Engineer: The target is an SRPBCC family protein from Mycobacteriales: MCAMSLGYVPVTVESTCRTSAATAMEVIAPIDLPTIFTGMGPLPAVREVRDQSGPWDTAGNTRTVVLSDGSTAREELTGYTRARHFSYELTEFTGTMRRLVAKVDGEWTFTPAGRNSLVRWTYSFFPHPGRTRLVRYIVAPLWRRYATATLARAIREAEQATV

The starting antibody Fv, numbered sequentially along each chain, is: VH: QVQLVQSGAEVKKPGSSVKVSCKASGGSFDFNAAHWVRQAPGQGLEWMGGISTSDGITDYNQRFKGRVTITADESTSTAYMELSSLRSEDTAVYYCARKVTIDNDDEDETYWGQGTLVTVSS VL: DIVMTQTPLSLSVTPGQPASISCRSSQSLSPNSGRSKLHWYLQKPGQSPQLLIYFTSRRASGVPDRFSGSGSGTDFTLKISRVEAEDVGVYYCMQYRKGTRTFGQGTKLEIK

Here is the predicted structure of the unmutated complex.
């Protein structure tokens, strides 16, 4: 299938959230990243966010993500539709990621599912030439496990956000 | 109409335990969390703990660590809070609060039970 | 634990006039430019508490637009643009930045 030969490596995780799509996105889009990115094996936690240019509900805003290993990436919010989706792009990686990928595109979608919502997160690696197999067969499987745990933490935040 | 109905008032002796229930009635809803908050006479609100109904993970106020157990039974739409080793300062109204996703809408609502008076006296 | 301090503790307002309630946290509730985990509750006389404002400024379902919330960091404010008789009760702020929830002491709103 021609789509399987694309120059990027997508990783998709999804789970049901026992909230409306609007509530899930209201909590998850502006979430405090260190609370959900806690690290897994060789994959670093998020330590902090720096230099956020504005609210995380307006496309074009940027920030710097600082990881627990001291590396950084620049994040730009590239799309935002209330209660439905947001998307972002990670560039300017330092550390190991700089050698592996040119960028990452992320997308979160929120779909009503009866009384619940389906939360889907697609994290697409764009490897440098010659790095695609390393990213696809080593990095992406590790990332899938980390993303699954991270999604569970994000969903818990949404499910417990109000009393 | 969803209602959260709590068990009735109780009078307890110091050193005993109390278990308060909070049952949802009046509809078929998915509850995503249950929290317990208490209020001593003439005092403010104090959070005791909560449970996520999706994975059963609990979170407790450290002041009650070891004395509070929160559980939920999804098959009966009932949440429970048990407080052990009761003291006179545990005399309070105990509230449950539960979050509900409204069918076919992109909104959530939080419902509170009517409160349960627990009196601890010798 | 993060301590929440409300001022004033009691407020007497003429109907139709504005009211303002302040809530201050002992630690920042938005340390990474995220949304502040700060909610407001109203407990009317003889009733259970009810959620009024969540995430600092979002009105809960059914809450009139005369209620507004604002703030960041350690300083938060609930405003009522025109107080009505039905607004009588005790107002609480609550934070849950690190999971453990703590309430302010409450602000009793009365009508003159």

Analyst: All structures and effects on binding discussed here are computed, not measured.

Engineer: With H: for the heavy chain, L: for the light and no prefix for the target, what does H:K99→L do?

Analyst: It is predicted to bind worse than the start, our reference. This CDR-H3 lysine hydrogen-bonds to the backbone of target A158, which leucine's side chain cannot do. That may be the cost, though the variant's pose is uncertain.

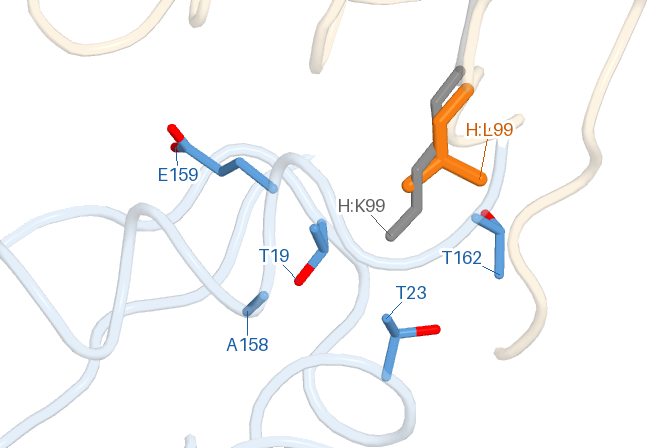
H:K99→L near A158 and T162, with the old side chain gray, the new one orange and target residues blue. Throughout, dashed lines are the polar contacts of just the one model drawn; the discussion ignores those that don't recur across predictions.

Engineer: And H:T101→Y, in the same loop?

Analyst: Predicted binding is worse. Threonine hydrogen-bonds to the target backbone at R18 and R115 and rests against T19 and S20. Tyrosine may be too bulky there, but it cannot be placed reliably.

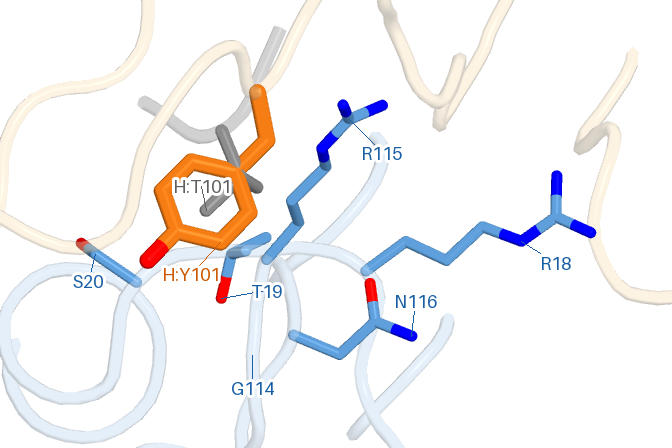
H:T101→Y beside target R18, T19, S20 and R115.

Engineer: What about H:K99→Y together with H:T101→S?

Analyst: The pair is predicted to bind worse. It removes the amine that bonds to A158 and trims the threonine, but the new contacts are unclear and neither mutation can be blamed alone.

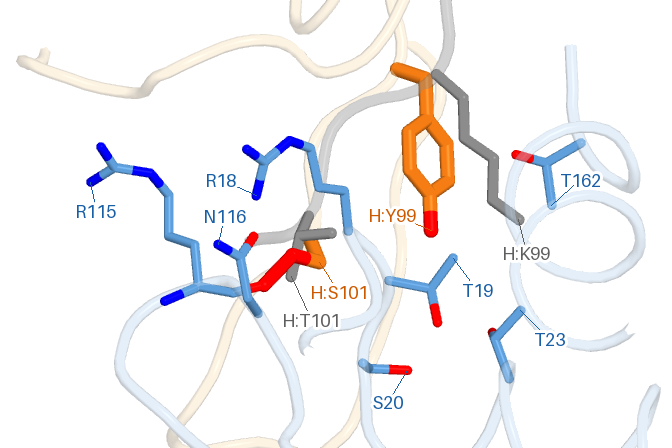
H:K99→Y and H:T101→S with target R18, S20, R115 and T162.

Engineer: How does L:S33→N fare in CDR-L1?

Analyst: Worse than the reference, by prediction. Serine lies against Q52 in a target loop. With no dependable pose for asparagine, the contacts offer no explanation.

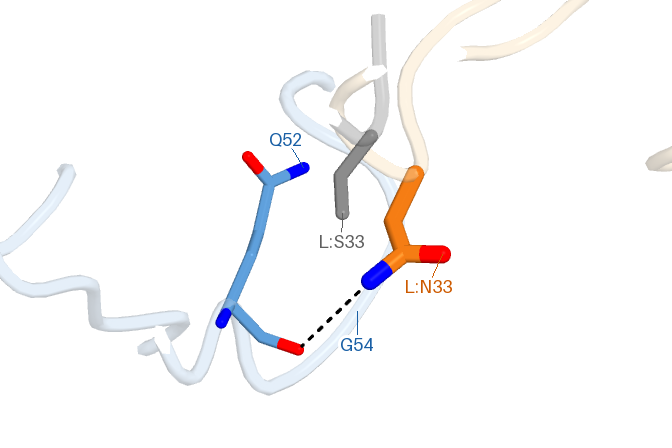
L:S33→N near target Q52 and G54.

Engineer: And H:N32→D in CDR-H1?

Analyst: It is expected to bind worse. Asparagine touches target R18 and hydrogen-bonds to its backbone. Aspartate has a similar shape but cannot donate a side-chain hydrogen bond, a possible cause that its uncertain pose cannot confirm.

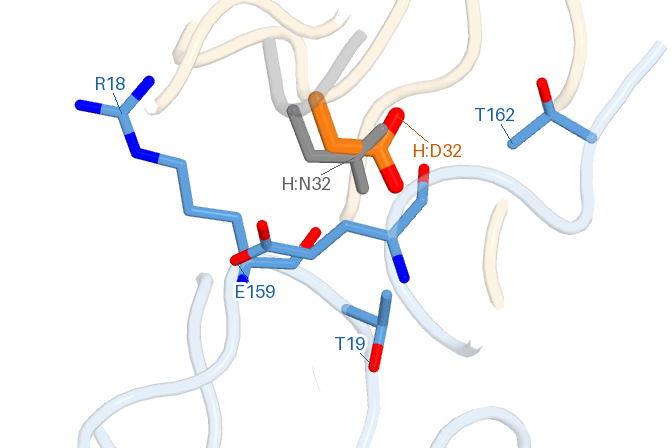
H:N32→D with target R18 and E159.

Engineer: Suppose H:K99→V comes with L:S33→T.

Analyst: That variant is predicted to bind far worse. Valine cannot reproduce lysine's bond to A158, and threonine adds a branch beside Q52. Their effects cannot be separated, and no trustworthy pose emerges.

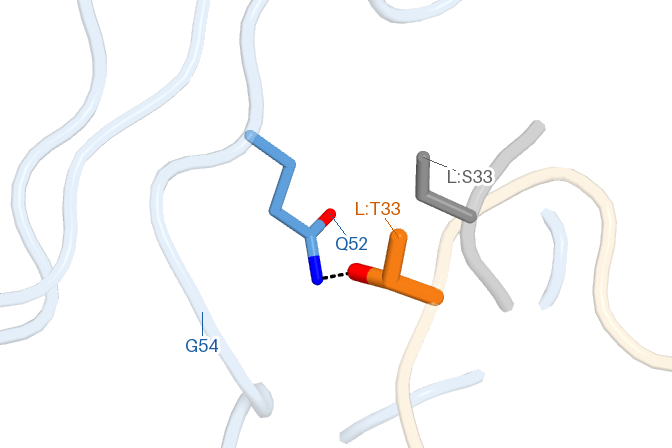
L:S33→T near target Q52 and G54.

Engineer: What does L:S33→R do?

Analyst: Modelled binding is worse. A long, charged side chain replaces the serine beside Q52, and its placement is unresolved. Together with the asparagine result, this suggests that larger residues fit poorly here.

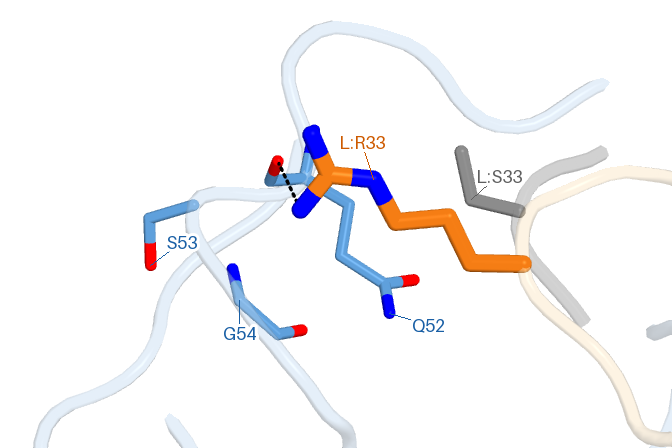
L:S33→R near target Q52, S53 and G54.

Engineer: And H:N32→S?

Analyst: It is predicted to bind far better and becomes the reference. Serine still touches R18, but now meets E159 and hydrogen-bonds to that residue's backbone instead. Elsewhere, H:H35 gains a hydrogen bond to Q160, H:K99 meets V163 and L:P31 meets target D32, while L:N32 loses a hydrogen bond to D32 and L:S33 leaves Q52. A smaller residue that can still donate a hydrogen bond may let the target's C-terminal end settle closer.

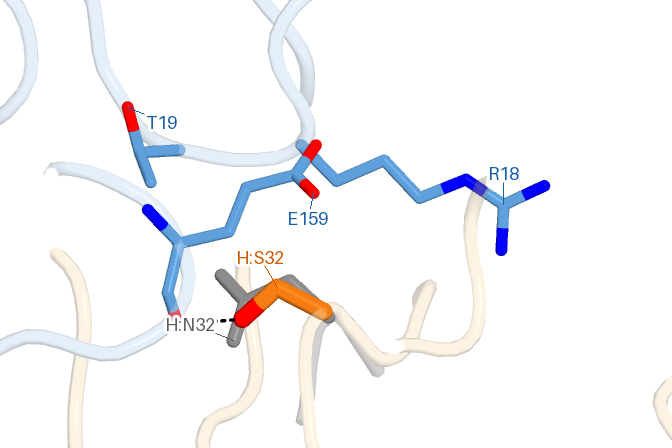
H:N32→S with target R18, T19 and E159.

Engineer: On that background, what about L:N32→T?

Analyst: Predicted binding is better, so this mutation is carried forward too. Threonine keeps the hydrogen bond from its own backbone to target D32 and the one to V49's backbone. It stays against E48 and trades packing with V49 for P34, whose ring may suit its methyl group. L:S33 switches a hydrogen bond from D32 to I31's backbone, and H:D103 eases away from R115.

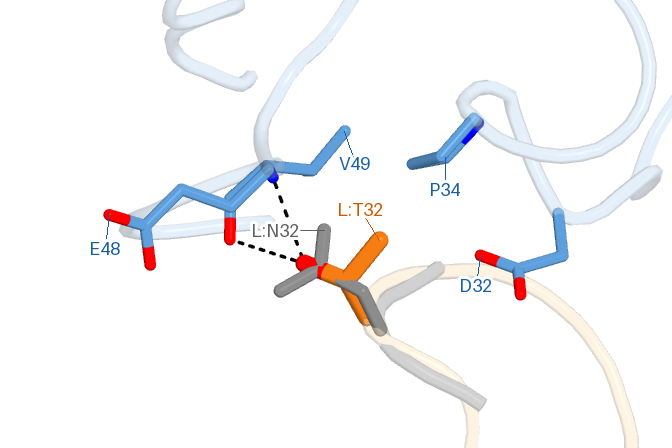
L:N32→T among target D32, P34, E48 and V49.

Engineer: How does H:S52→T fare in CDR-H2?

Analyst: It is predicted to bind about the same, so the reference stands. Serine only grazes E159 and Q160, whereas threonine hydrogen-bonds to Q160. Lost bonds from H:D30 to N116 and from H:F31's backbone to R18 may offset that gain.

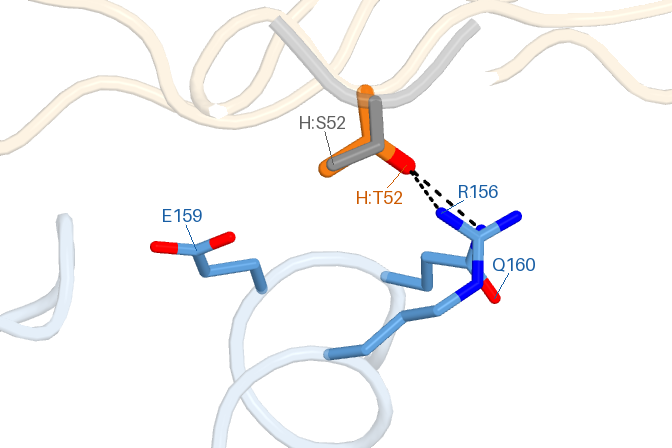
H:S52→T near target R156, E159 and Q160.

Engineer: And L:S33→G?

Analyst: Expect worse binding. In the reference, serine hydrogen-bonds to the target backbone at I31 and L33, bonds through its own backbone to D32 and touches V49. Glycine offers only a backbone bond to R63, and L:T32 loses its bond to D32. Despite new packing elsewhere, the serine hydroxyl seems to matter for anchoring this loop.

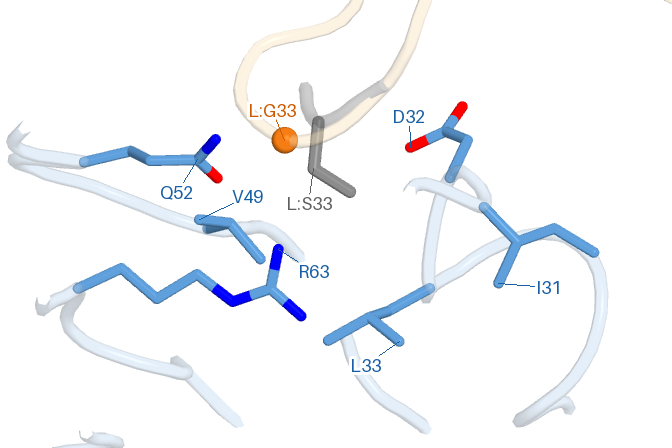
L:S33→G with target I31, D32, L33, V49 and R63.

Engineer: What happens with H:D103→E in CDR-H3?

Analyst: Predicted binding is essentially unchanged, and aspartate stays. Either acid merely brushes target R115, so the extra length apparently adds little.

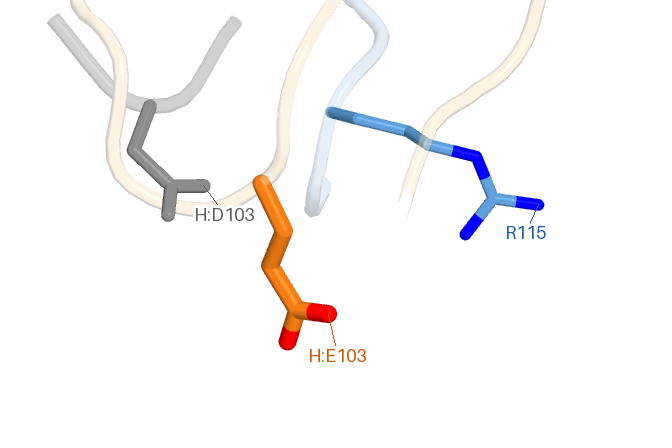
H:D103→E beside target R115.

Engineer: And the same exchange nearby, H:D108→E?

Analyst: This one is predicted to bind far worse. Aspartate rests against target T23; glutamate keeps that contact and adds hydrogen bonds to S20 and T23, while H:K99 and H:T101 also gain contacts. However, H:H35 loses its bond to Q160, and R18 loses both its packing with H:S54 and its salt bridge with H:E74. The longer side chain may gain locally by displacing the rest of the heavy chain.

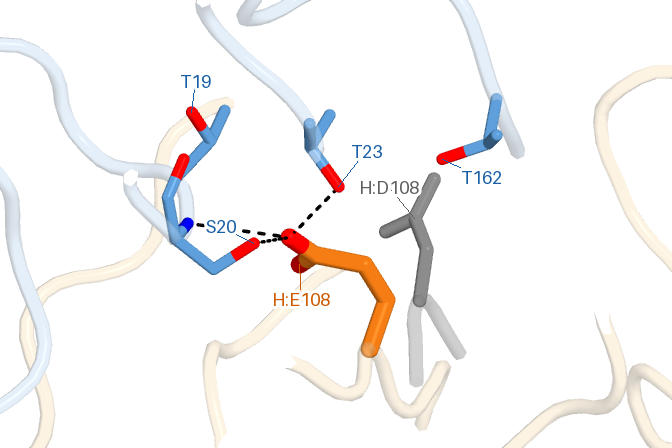
H:D108→E with target T19, S20 and T23.

Engineer: What about L:G34→L in CDR-L1?

Analyst: Computed binding is far worse. Glycine makes a backbone-to-backbone hydrogen bond with target P30, whereas leucine lies against P55. L:P31 also loses its packing with D32, and L:T32 its hold on D32 and P34. The loop probably needs a shape that glycine adopts more easily.

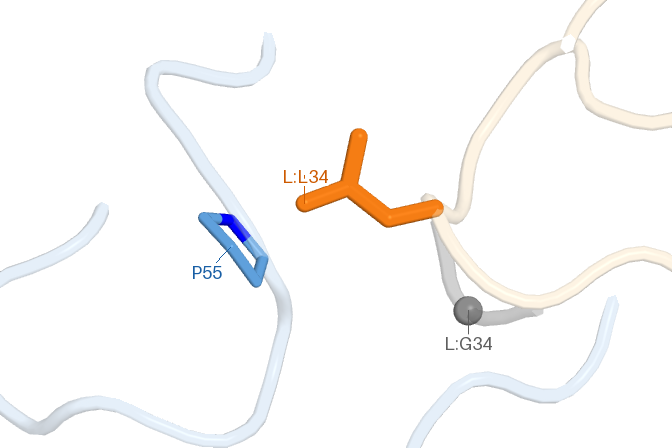
L:G34→L near target P55, with the old binder laid onto the new pose.

Engineer: And H:S54→V in CDR-H2?

Analyst: The prediction is much worse binding. Both residues touch R18, but valine lacks the hydroxyl that hydrogen-bonds to E159, plausibly leaving that acid beside a greasy group. L:T32 also loses its bond to V49's backbone.

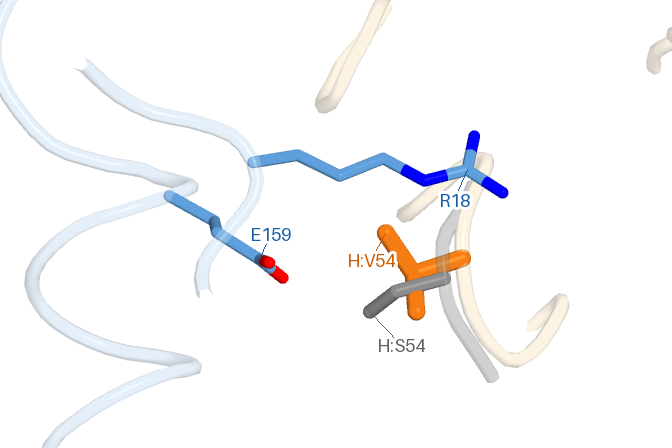
H:S54→V with target R18 and E159.

Engineer: What do H:K99→R and L:R35→L do together?

Analyst: The variant is predicted to bind better and becomes the reference. Lysine bonds to the backbones of A158 and A161 and touches V163. Arginine keeps only the A161 bond, but its broader head also hydrogen-bonds to T23 and T162. In CDR-L1, leucine gives up arginine's salt bridge and hydrogen bond with E26 for nonpolar contact with P30. H:D103 closes on R115, and L:S33 regains a bond to D32. Neither mutation can be credited alone.

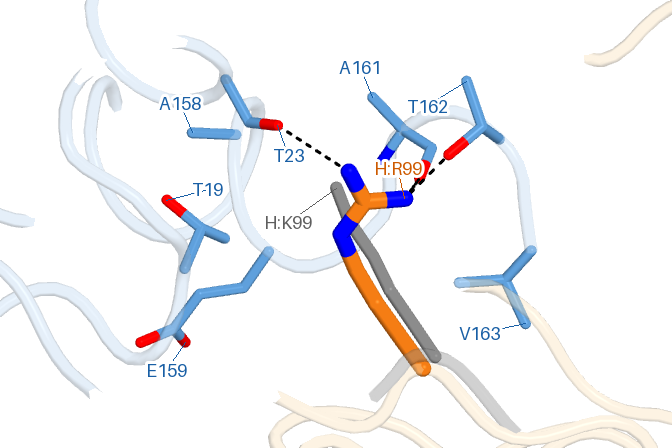
H:K99→R among target T23, A158, A161, T162 and V163.

Engineer: Which design comes out best overall?

Analyst: The one carrying H:N32→S, H:K99→R, L:N32→T and L:R35→L, predicted to bind far better than the start, with a confidently modelled interface: VH: QVQLVQSGAEVKKPGSSVKVSCKASGGSFDFSAAHWVRQAPGQGLEWMGGISTSDGITDYNQRFKGRVTITADESTSTAYMELSSLRSEDTAVYYCARRVTIDNDDEDETYWGQGTLVTVSS VL: DIVMTQTPLSLSVTPGQPASISCRSSQSLSPTSGLSKLHWYLQKPGQSPQLLIYFTSRRASGVPDRFSGSGSGTDFTLKISRVEAEDVGVYYCMQYRKGTRTFGQGTKLEIK

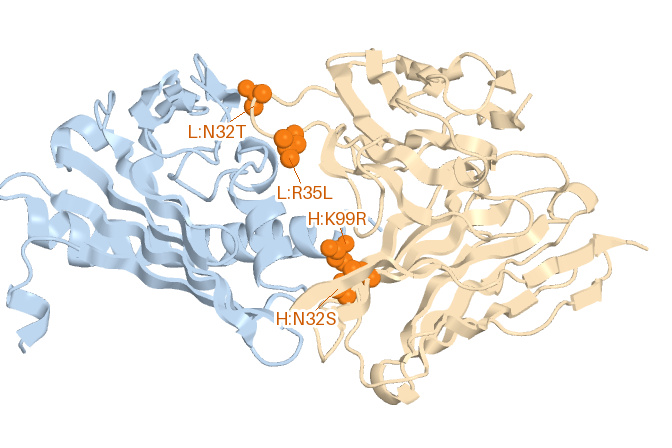
The final complex, with the target pale blue, the binder pale orange and side chains that differ from the start as orange spheres.

Engineer: So what does this target want from a binder?

Analyst: The predictions favor hydrogen-bond donors around its C-terminal stretch, E159 to V163: small serines at H:32 and H:54, and a long basic residue at H:99. Complementary charges surround them in the model, with H:D55, H:E74 and H:D103 facing target R156, R18 and R115, and L:K37 and L:R58 facing E157 and E26.

Along target P30 to P34, they favor a compact CDR-L1 with threonine at L:32, serine at L:33 and glycine at L:34. Leucine at L:35 has support only alongside H:R99.

They disfavor hydrophobic replacements at H:54, H:99 and L:34, tyrosine at H:101, aspartate at H:32, and either enlarging or removing the side chain at L:33. They also prefer aspartate to glutamate at H:108, where added local hydrogen bonds come with losses elsewhere in the interface.